# Editing a nanobody against a Novosphingobium LytR/AlgR response regulator

The target was a DNA-binding LytR/AlgR family response regulator from Novosphingobium.

Target sequence: MIVEDEFLVALQLEDIILDCGYEVVATVPDMASCSAICDAPAVALVDLNLRDGPTGPLIAKMLSERYGTRIIYVTANSGQIGDPAETALGVVHKPFSRAAIEDAIAYALDETRTLRRPFELQQIEQVAFARVA

Starting nanobody, numbered sequentially: QVKLQESGGGLVQPGGSLRLSCASSVPISSLNSMGWYRQAPGKQRELVAGITESGHTRYADSVKGRFTISRDDAKNTVFLQMNSLTTEDTAVYYCNALRLSDSSLDNYWGQGTQVTVSS

Predicted starting complex, target first:
């Protein structure tokens, strides 16, 4: 799944996913469009700032909670993540390369968890969590 | 540094057709994706259609089945064939291109071409 309000950026992400041999189940530009999703996505590429405001973090949490979707944030500003989704795997910074997106998706889809974290899939800077304790 | 020039707009009756062209100052094979947006008076700019360097296309729901985006690399041009036009299609149509590199994500816009659908 792709969450991105800039159409040509979203279209480029779709092209990368399709070239890898995967399916794109949905591409949505805002929170309102997420209610129409029929299939549970395994992985979502989520931008933080969308046309309806900074709703990307909310969309990521909803997908994580409802479907267990693995979240890759794709953004120019990782400081806006706030409290990350429980299934979030990391951040790919904009501008992104094709290889960065390909490697991040392969990592996210690896059910065996044997792939190493790609260099361009950065760890999320986390606020200390009382719930971890 | 990338310049986009739209042409082919004009006045057409409902049910008519127009073909818009977007000529690029650089080879369109060097652009990752290109597309068309439109803006009617008092409305926000909205997506119409897009095409990638690999030929993957996407359309707004309001134009599916009526509009076709295509590219001609030899002419450095992207086309929008618009059929079965209605008054709802009246707008300024803008060409847009994306160039993605390891260090930048650049958007380029044309100046726009007016399409008016009126009896």
């Amino acid at each position: 799944m792709i969450v991105e309000d800039e159409f040509l950026v979203a279209l480029q992400l779709e092209d990368i996913i399709l070239d890898c041999g995967y399916e794109v189940v949905a591409t949505v530009p805002d929170m309102a469009s997420c209610s129409a999703i029929c299939d549970a996505p395994a992985v979502a590429l989520v931008d933080l700032n969308l046309r309806d405001g900074p709703t990307g973090p909310l969309i990521a949490k909803m997908l994580s909670e409802r479907y267990g979707t693995r979240i890759i944030y794709v953004t120019a500003n990782s400081g806006q993540i706030g409290d990350p989704a429980e299934t979030a795997l990391g951040v790919v910074h904009k501008p992104f390369s094709r290889a960065a997106i390909e490697d991040a998706i392969a990592y996210a889809l690896d059910e065996t968890r044997t792939l190493r974290r790609p260099f361009e899939l950065q760890q999320i800077e986390q606020v200390a969590f009382a719930r971890v304790a | 540094q990338v310049k986009l020039q739209e042409s082919g707009g004009g006045l057409v009756q409902p049910g008519g057709s127009l073909r818009l062209s977007c000529a690029s100052s650089v080879p369109i094979s060097s652009l990752n994706s290109m597309g068309w947006y439109r803006q009617a008076p008092g409305k926000q700019r909205e997506l119409v259609a897009g095409i990638t360097e690999s030929g993957h296309t996407r359309y707004a729901d309001s134009v599916k089945g009526r509009f076709t985006i295509s590219r001609d690399d030899a002419k450095n041009t992207v086309f929008l064939q618009m059929n079965s036009l209605t008054t709802e299609d009246t707008a300024v149509y803008y060409c847009n291109a994306l160039r993605l590199s390891d260090s930048s994500l650049d958007n380029y816009w044309g100046q726009g071409t007016q399409v008016t659908v009126s009896s």

All structures were computed, and each edit's effect on binding was inferred from them rather than measured.

## 1. G50V+S54T

The starting nanobody was the first template. In its CDR2, G50 grazed target F7 and L11, and S54 hydrogen-bonded to target D15. G50V+S54T yielded a far looser predicted binder. No reliable pose emerged. Valine may have crowded the target helix, although neither edit was tested alone.

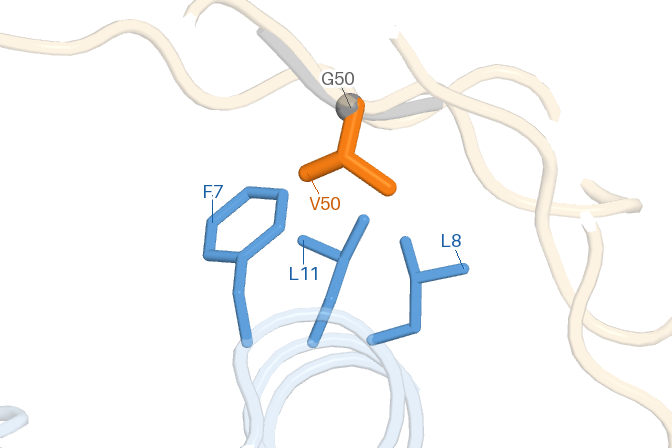
G50V overlaid on the template pose, with the old residue gray, the new orange, and target F7, L8 and L11 blue. Throughout, dashed lines are the polar contacts of just the one model drawn; the discussion ignores those that don't recur across predictions.

## 2. S33A+D102E

S33 in CDR1 rested against target L8, while D102 in CDR3 skimmed target P95 and S97. The S33A+D102E variant was expected to bind more weakly than the template. Its placement was uncertain, leaving loss of the serine hydroxyl as only a possible cause.

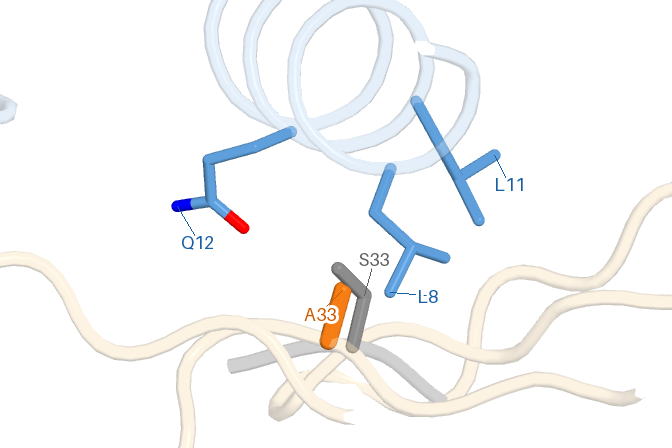
S33A beside target L8, L11 and Q12.

## 3. T52R+S101F

T52 in CDR2 lay against target L11 and D15, hydrogen-bonding to the latter, and S101 in CDR3 brushed target P95 and F96. Scoring placed T52R+S101F far below the template. The complex could not be modelled confidently. Arginine could in principle pair with aspartate, but was perhaps too long for threonine's niche.

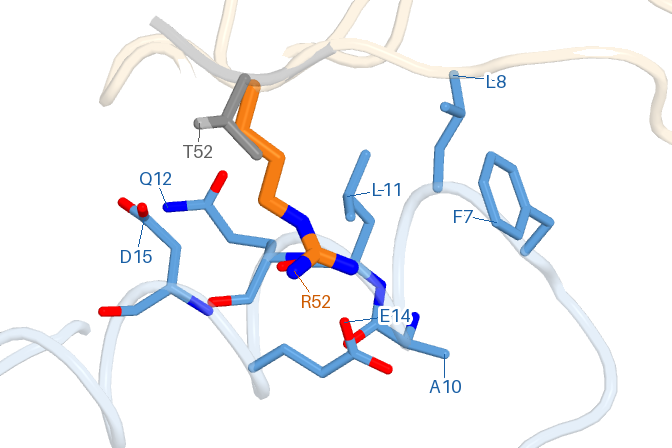
T52R overlaid on the template pose near target L11, Q12, E14 and D15.

## 4. G35K+S101D

G35 in CDR1 lightly touched target L8, and binder S101 bordered target P95 and F96. The computed verdict on G35K+S101D was greatly reduced binding. There was no dependable pose, but a long, charged lysine would plausibly fit poorly beside the target's leucine.

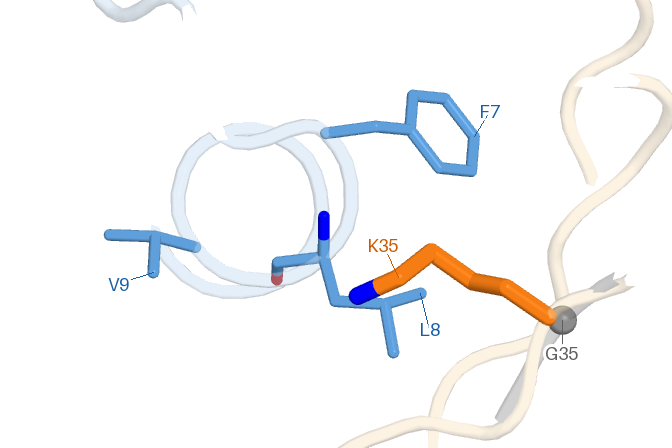
G35K overlaid on the template pose near target F7, L8 and V9.

## 5. H56Y+S103T

H56 in CDR2 contacted target L11 and hydrogen-bonded to target E14, while S103 in CDR3 grazed target P95. With H56Y+S103T, the modelled association seemed to improve, and this variant became the template.

Y56 kept the hydrogen bond and spread across target L11, E14, D15 and L18, whereas T103 stayed peripheral. Binder R58 and L105 gained packing against target E14 and K94, respectively. The larger ring probably helped by covering more of the helix, though its share was not isolated.

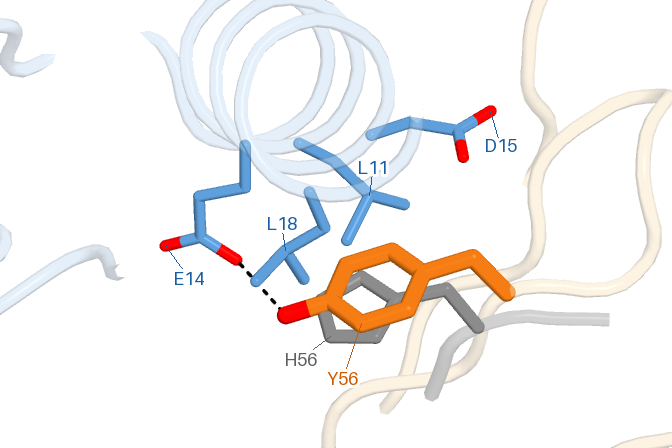
H56Y beside target L11, E14, D15 and L18.

## 6. S101D+L105M

In CDR3, S101 now grazed only target P95, and L105 leaned on target V9, K94 and P95. Benchmarked against the template, S101D+L105M ranked higher for predicted binding and replaced it.

D101 remained marginal, and M105 packed only against target K94, so the contacts did not explain the gain. The tolerance of aspartate here did point to G35K as the likelier problem in step 4.

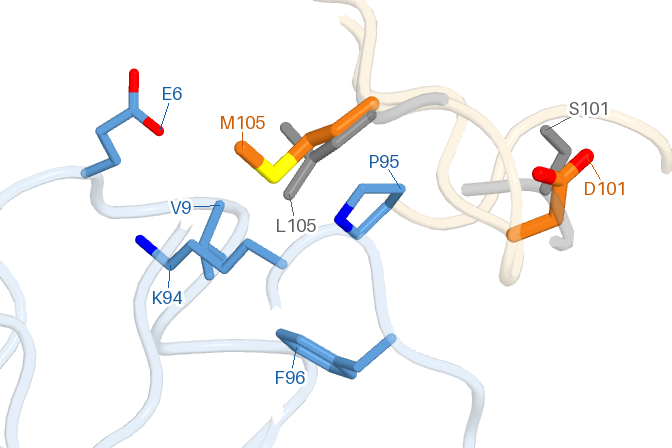
L105M and S101D with target E6, V9, K94, P95 and F96.

## 7. L98I+S104G

In CDR3, L98 sat against target L8 and V9, and S104 skimmed target P95. L98I+S104G yielded a much looser predicted binder. Both new residues kept those partners, but binder L100 lost its packing against target P95, as did M105 against target K94. Isoleucine's branching near the backbone, or glycine's flexibility, may have shifted the loop.

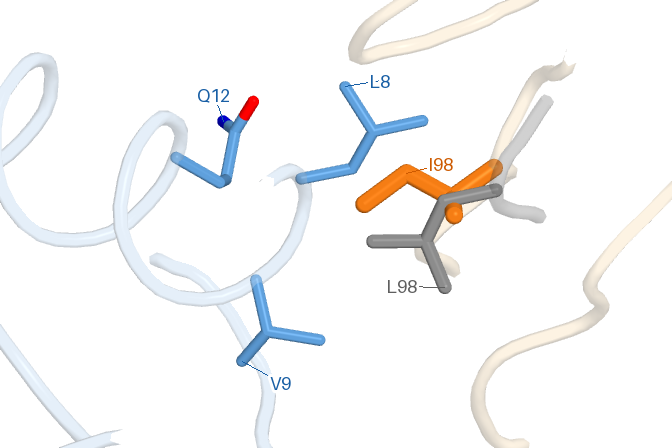
L98I beside target L8, V9 and Q12.

## 8. S54G+Y56R

Binder S54 hydrogen-bonded to target D15, next to the stretch of helix covered by binder Y56. The S54G+Y56R variant was expected to bind more weakly than the template.

G54 made no lasting contact. R56 formed salt bridges with target D15 and D19 but gave up target L11 and E14, and binder N32 lost its backbone hydrogen bond to target Q12. The new charge pairs apparently could not repay those losses.

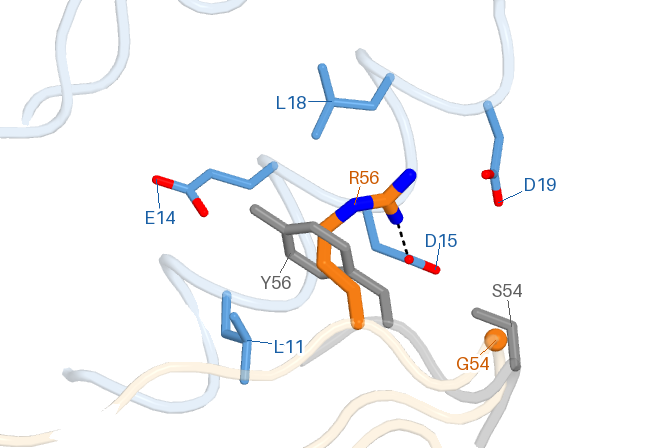
Y56R and S54G with target L11, E14, D15, L18 and D19.

## 9. G50I+Y56R+T103F

Binder G50 bordered target F7 and L11, Y56 covered the target helix, and T103 brushed target P95. Scoring put G50I+Y56R+T103F far below the template. No trustworthy pose was found. As in step 1, a branched side chain at position 50 may have lacked room, here alongside the loss of tyrosine.

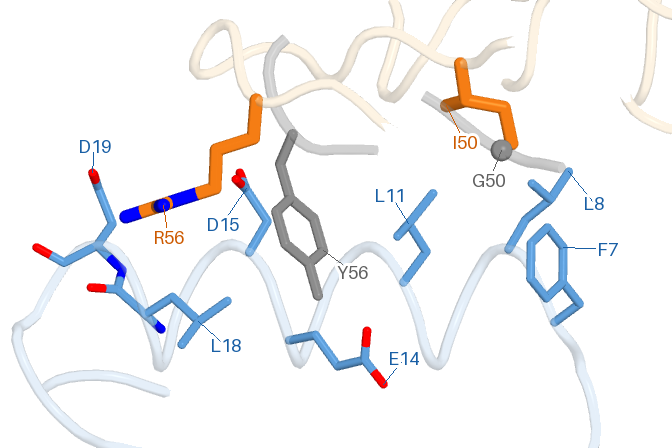
Y56R and G50I with target F7, L11, E14, D15 and L18.

## 10. Y56A+L100I+N107Q

Binder Y56 spanned target L11, E14, D15 and L18. In CDR3, L100 contacted target P95 and F96, and N107 grazed target E6 and L8. The predicted verdict on Y56A+L100I+N107Q was reduced binding.

A56 scarcely reached target D15, I100 kept both partners, and Q107 hydrogen-bonded to target E6. Binder E53 gained a salt bridge to target R98 and binder M105 packed more widely, but binder N32, S33 and R58 lost contacts. Removing the ring probably outweighed the gains.

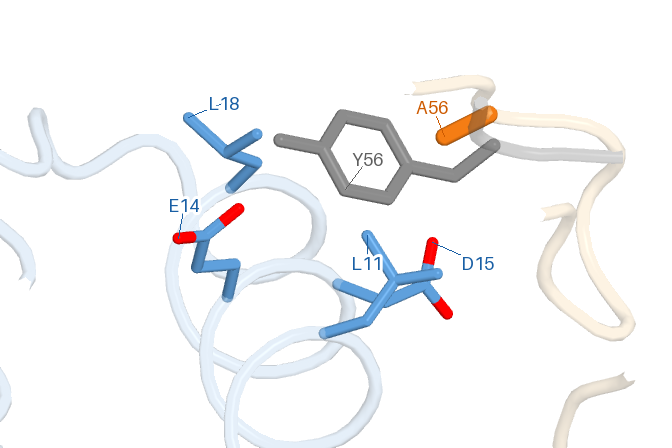
Y56A beside target L11, E14, D15 and L18.

## 11. Y56D+R58K+L98G

Binder Y56 lay along the target helix, R58 touched target F7 and L11 and salt-bridged target E14, and L98 covered target L8 and V9. With Y56D+R58K+L98G, the modelled association seemed to deteriorate sharply. The pose was unresolved. Plausibly, two packing side chains had been lost while D56 was repelled by target E14 and D15.

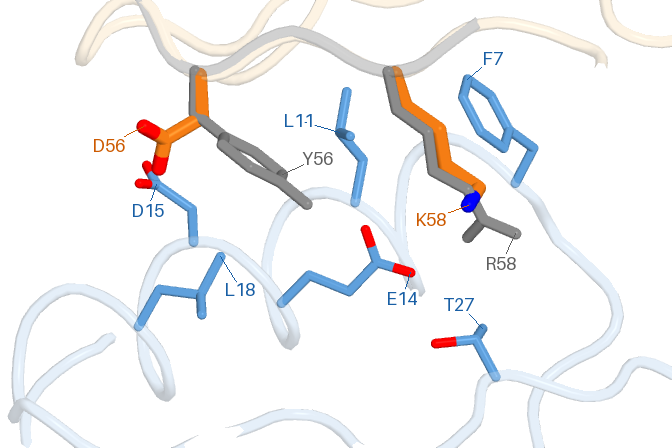
R58K and Y56D overlaid on the template pose near target F7, L11, E14 and D15.

## 12. N32D+L98V

N32 in CDR1 held target Q12 through packing and a backbone hydrogen bond, while binder L98 bridged target L8 and V9. Against the template, N32D+L98V ranked far lower for predicted binding.

D32 only grazed target Q12, V98 lost target V9, and binder L100 slipped from target P95. A new hydrogen bond from binder N107 to target E6 did not compensate. Valine's shorter reach or the added charge near an acidic helix could have been responsible.

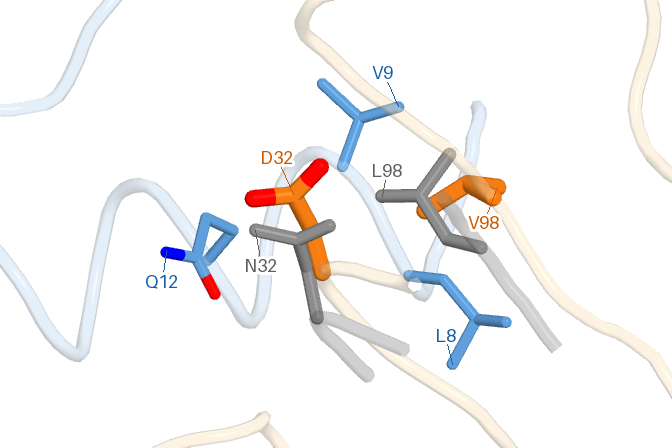
L98V and N32D with target L8, V9 and Q12.

## 13. T52I+L100F

Binder T52 met target L11 and hydrogen-bonded to target D15, and L100 rested on target P95 and F96. T52I+L100F yielded a far looser predicted binder. I52 preserved the packing but had no hydroxyl for the bond, and F100 exchanged target P95 for Q12. Covering a carboxylate without a polar partner may have been costly, as may the bulkier F100.

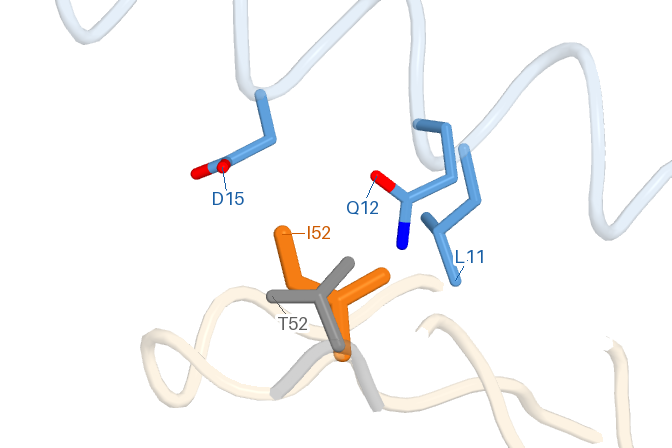
T52I beside target L11, Q12 and D15.

## 14. L31I+R58K+L100I

L31 in CDR1 had no stable target contact. Binder R58 engaged target F7, L11 and E14, and L100 met target P95 and F96. The L31I+R58K+L100I variant was expected to bind more tightly, and became the template.

I31 stayed off the target, K58 preserved arginine's packing and salt bridge, and I100 kept only target F96. Binder M105 added target V9, P95 and F96. Better seating of CDR3 was a plausible reason, though no single edit could be credited.

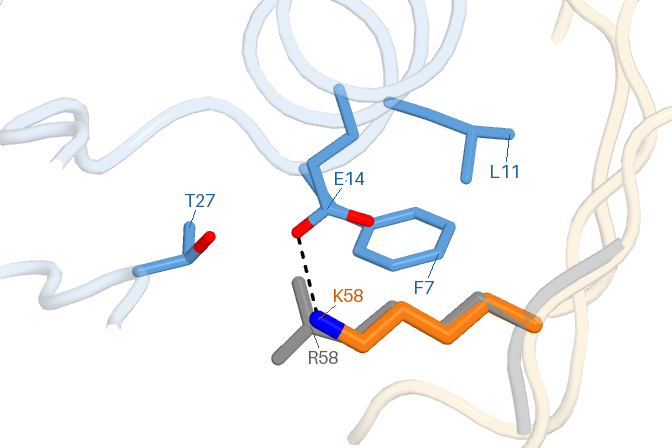
R58K beside target F7, L11, E14 and T27.

## 15. N32D+G50L

Binder N32 held target Q12, and G50 skimmed target F7 and L11. Scoring left N32D+G50L far below the template. No convincing pose remained. Every enlargement of G50 had accompanied a large predicted loss, suggesting a tight space, but N32D had also appeared in step 12's decline.

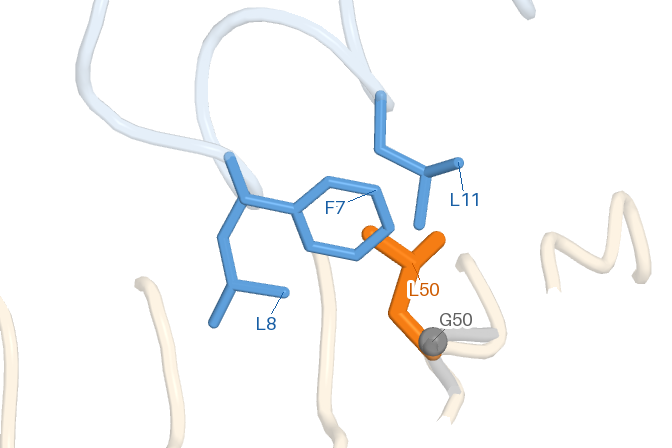
G50L overlaid on the template pose near target F7, L8 and L11.

## 16. S33R+Y56N

Binder S33 nestled against target L8, now hydrogen-bonding to its backbone and to target Q12, while Y56 spanned target L11 to L18. The computed verdict on S33R+Y56N was greatly reduced binding. Contacts could not be assigned reliably. Arginine probably overfilled a small polar site, and asparagine offered less surface than tyrosine.

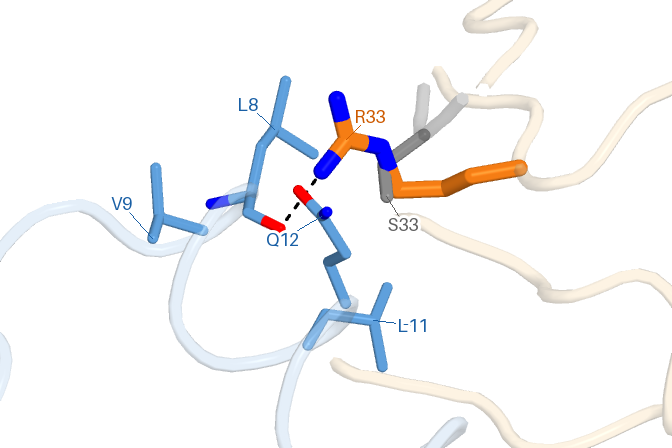
S33R beside target L8, V9, L11 and Q12.

## 17. M34S+G35R+T52Y

Binder M34 and G35 brushed target L8, and T52 engaged target L11 and D15. With M34S+G35R+T52Y, the predicted association seemed to deteriorate severely. The binder had no well-defined placement. Bulk at positions 35 and 52 may have obstructed the helix, echoing steps 3 and 4, and losing the usually buried methionine may have unsettled the fold.

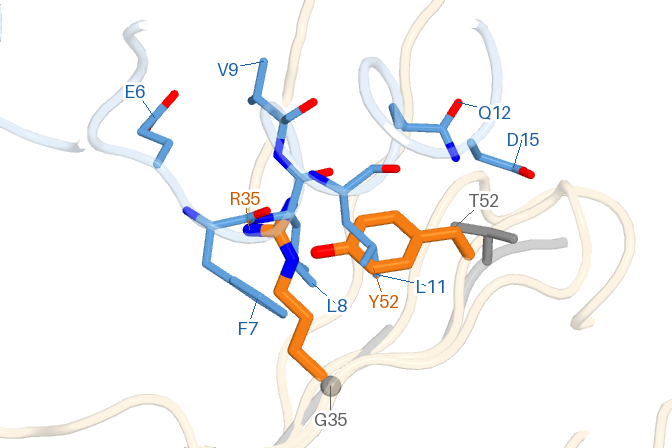
T52Y and G35R overlaid on the template pose near target F7, L8, L11 and D15.

## The best design and what the target favored

Step 14 gave the best design, carrying L31I+H56Y+R58K+L100I+S101D+S103T+L105M. It ranked far above the start for predicted binding, and its interface was modelled with moderate confidence.

Final sequence: QVKLQESGGGLVQPGGSLRLSCASSVPISSINSMGWYRQAPGKQRELVAGITESGYTKYADSVKGRFTISRDDAKNTVFLQMNSLTTEDTAVYYCNALRIDDTSMDNYWGQGTQVTVSS

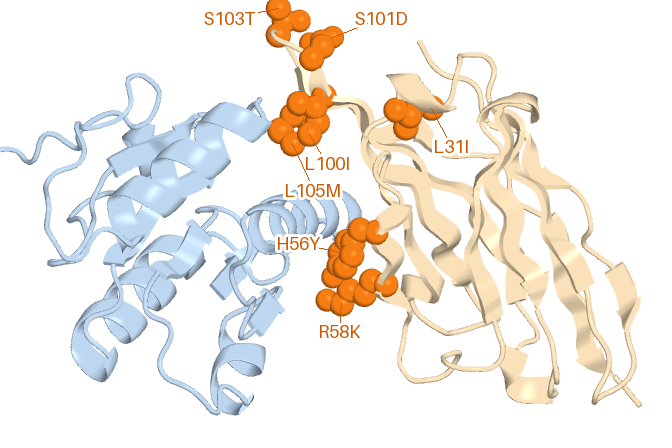
The final complex, with the target pale blue, the binder pale orange, and side chains that differ from the start as orange spheres.

The predictions favored a binder matching both the hydrophobic and acidic parts of the target helix. Framework L47 covered target F7, while binder N96 and L98 covered target L8, with leucine also reaching target V9. Small polar residues suited the closer approaches: binder N32 and S33 at target Q12, and the T52 and S54 hydroxyls at target D15. Position 56 did best with tyrosine's broad, hydrogen-bonding ring, and position 58 carried lysine or arginine opposite target E14. Hydrophobic I100 and M105 in CDR3 engaged the target's K94–F96 loop.

The predictions disfavored variants that added bulk at binder G35, G50 or S33, replaced T52 or Y56, made N32 acidic, or shortened or rebranched L98. Because edits always came in groups, each of these preferences remained an inference.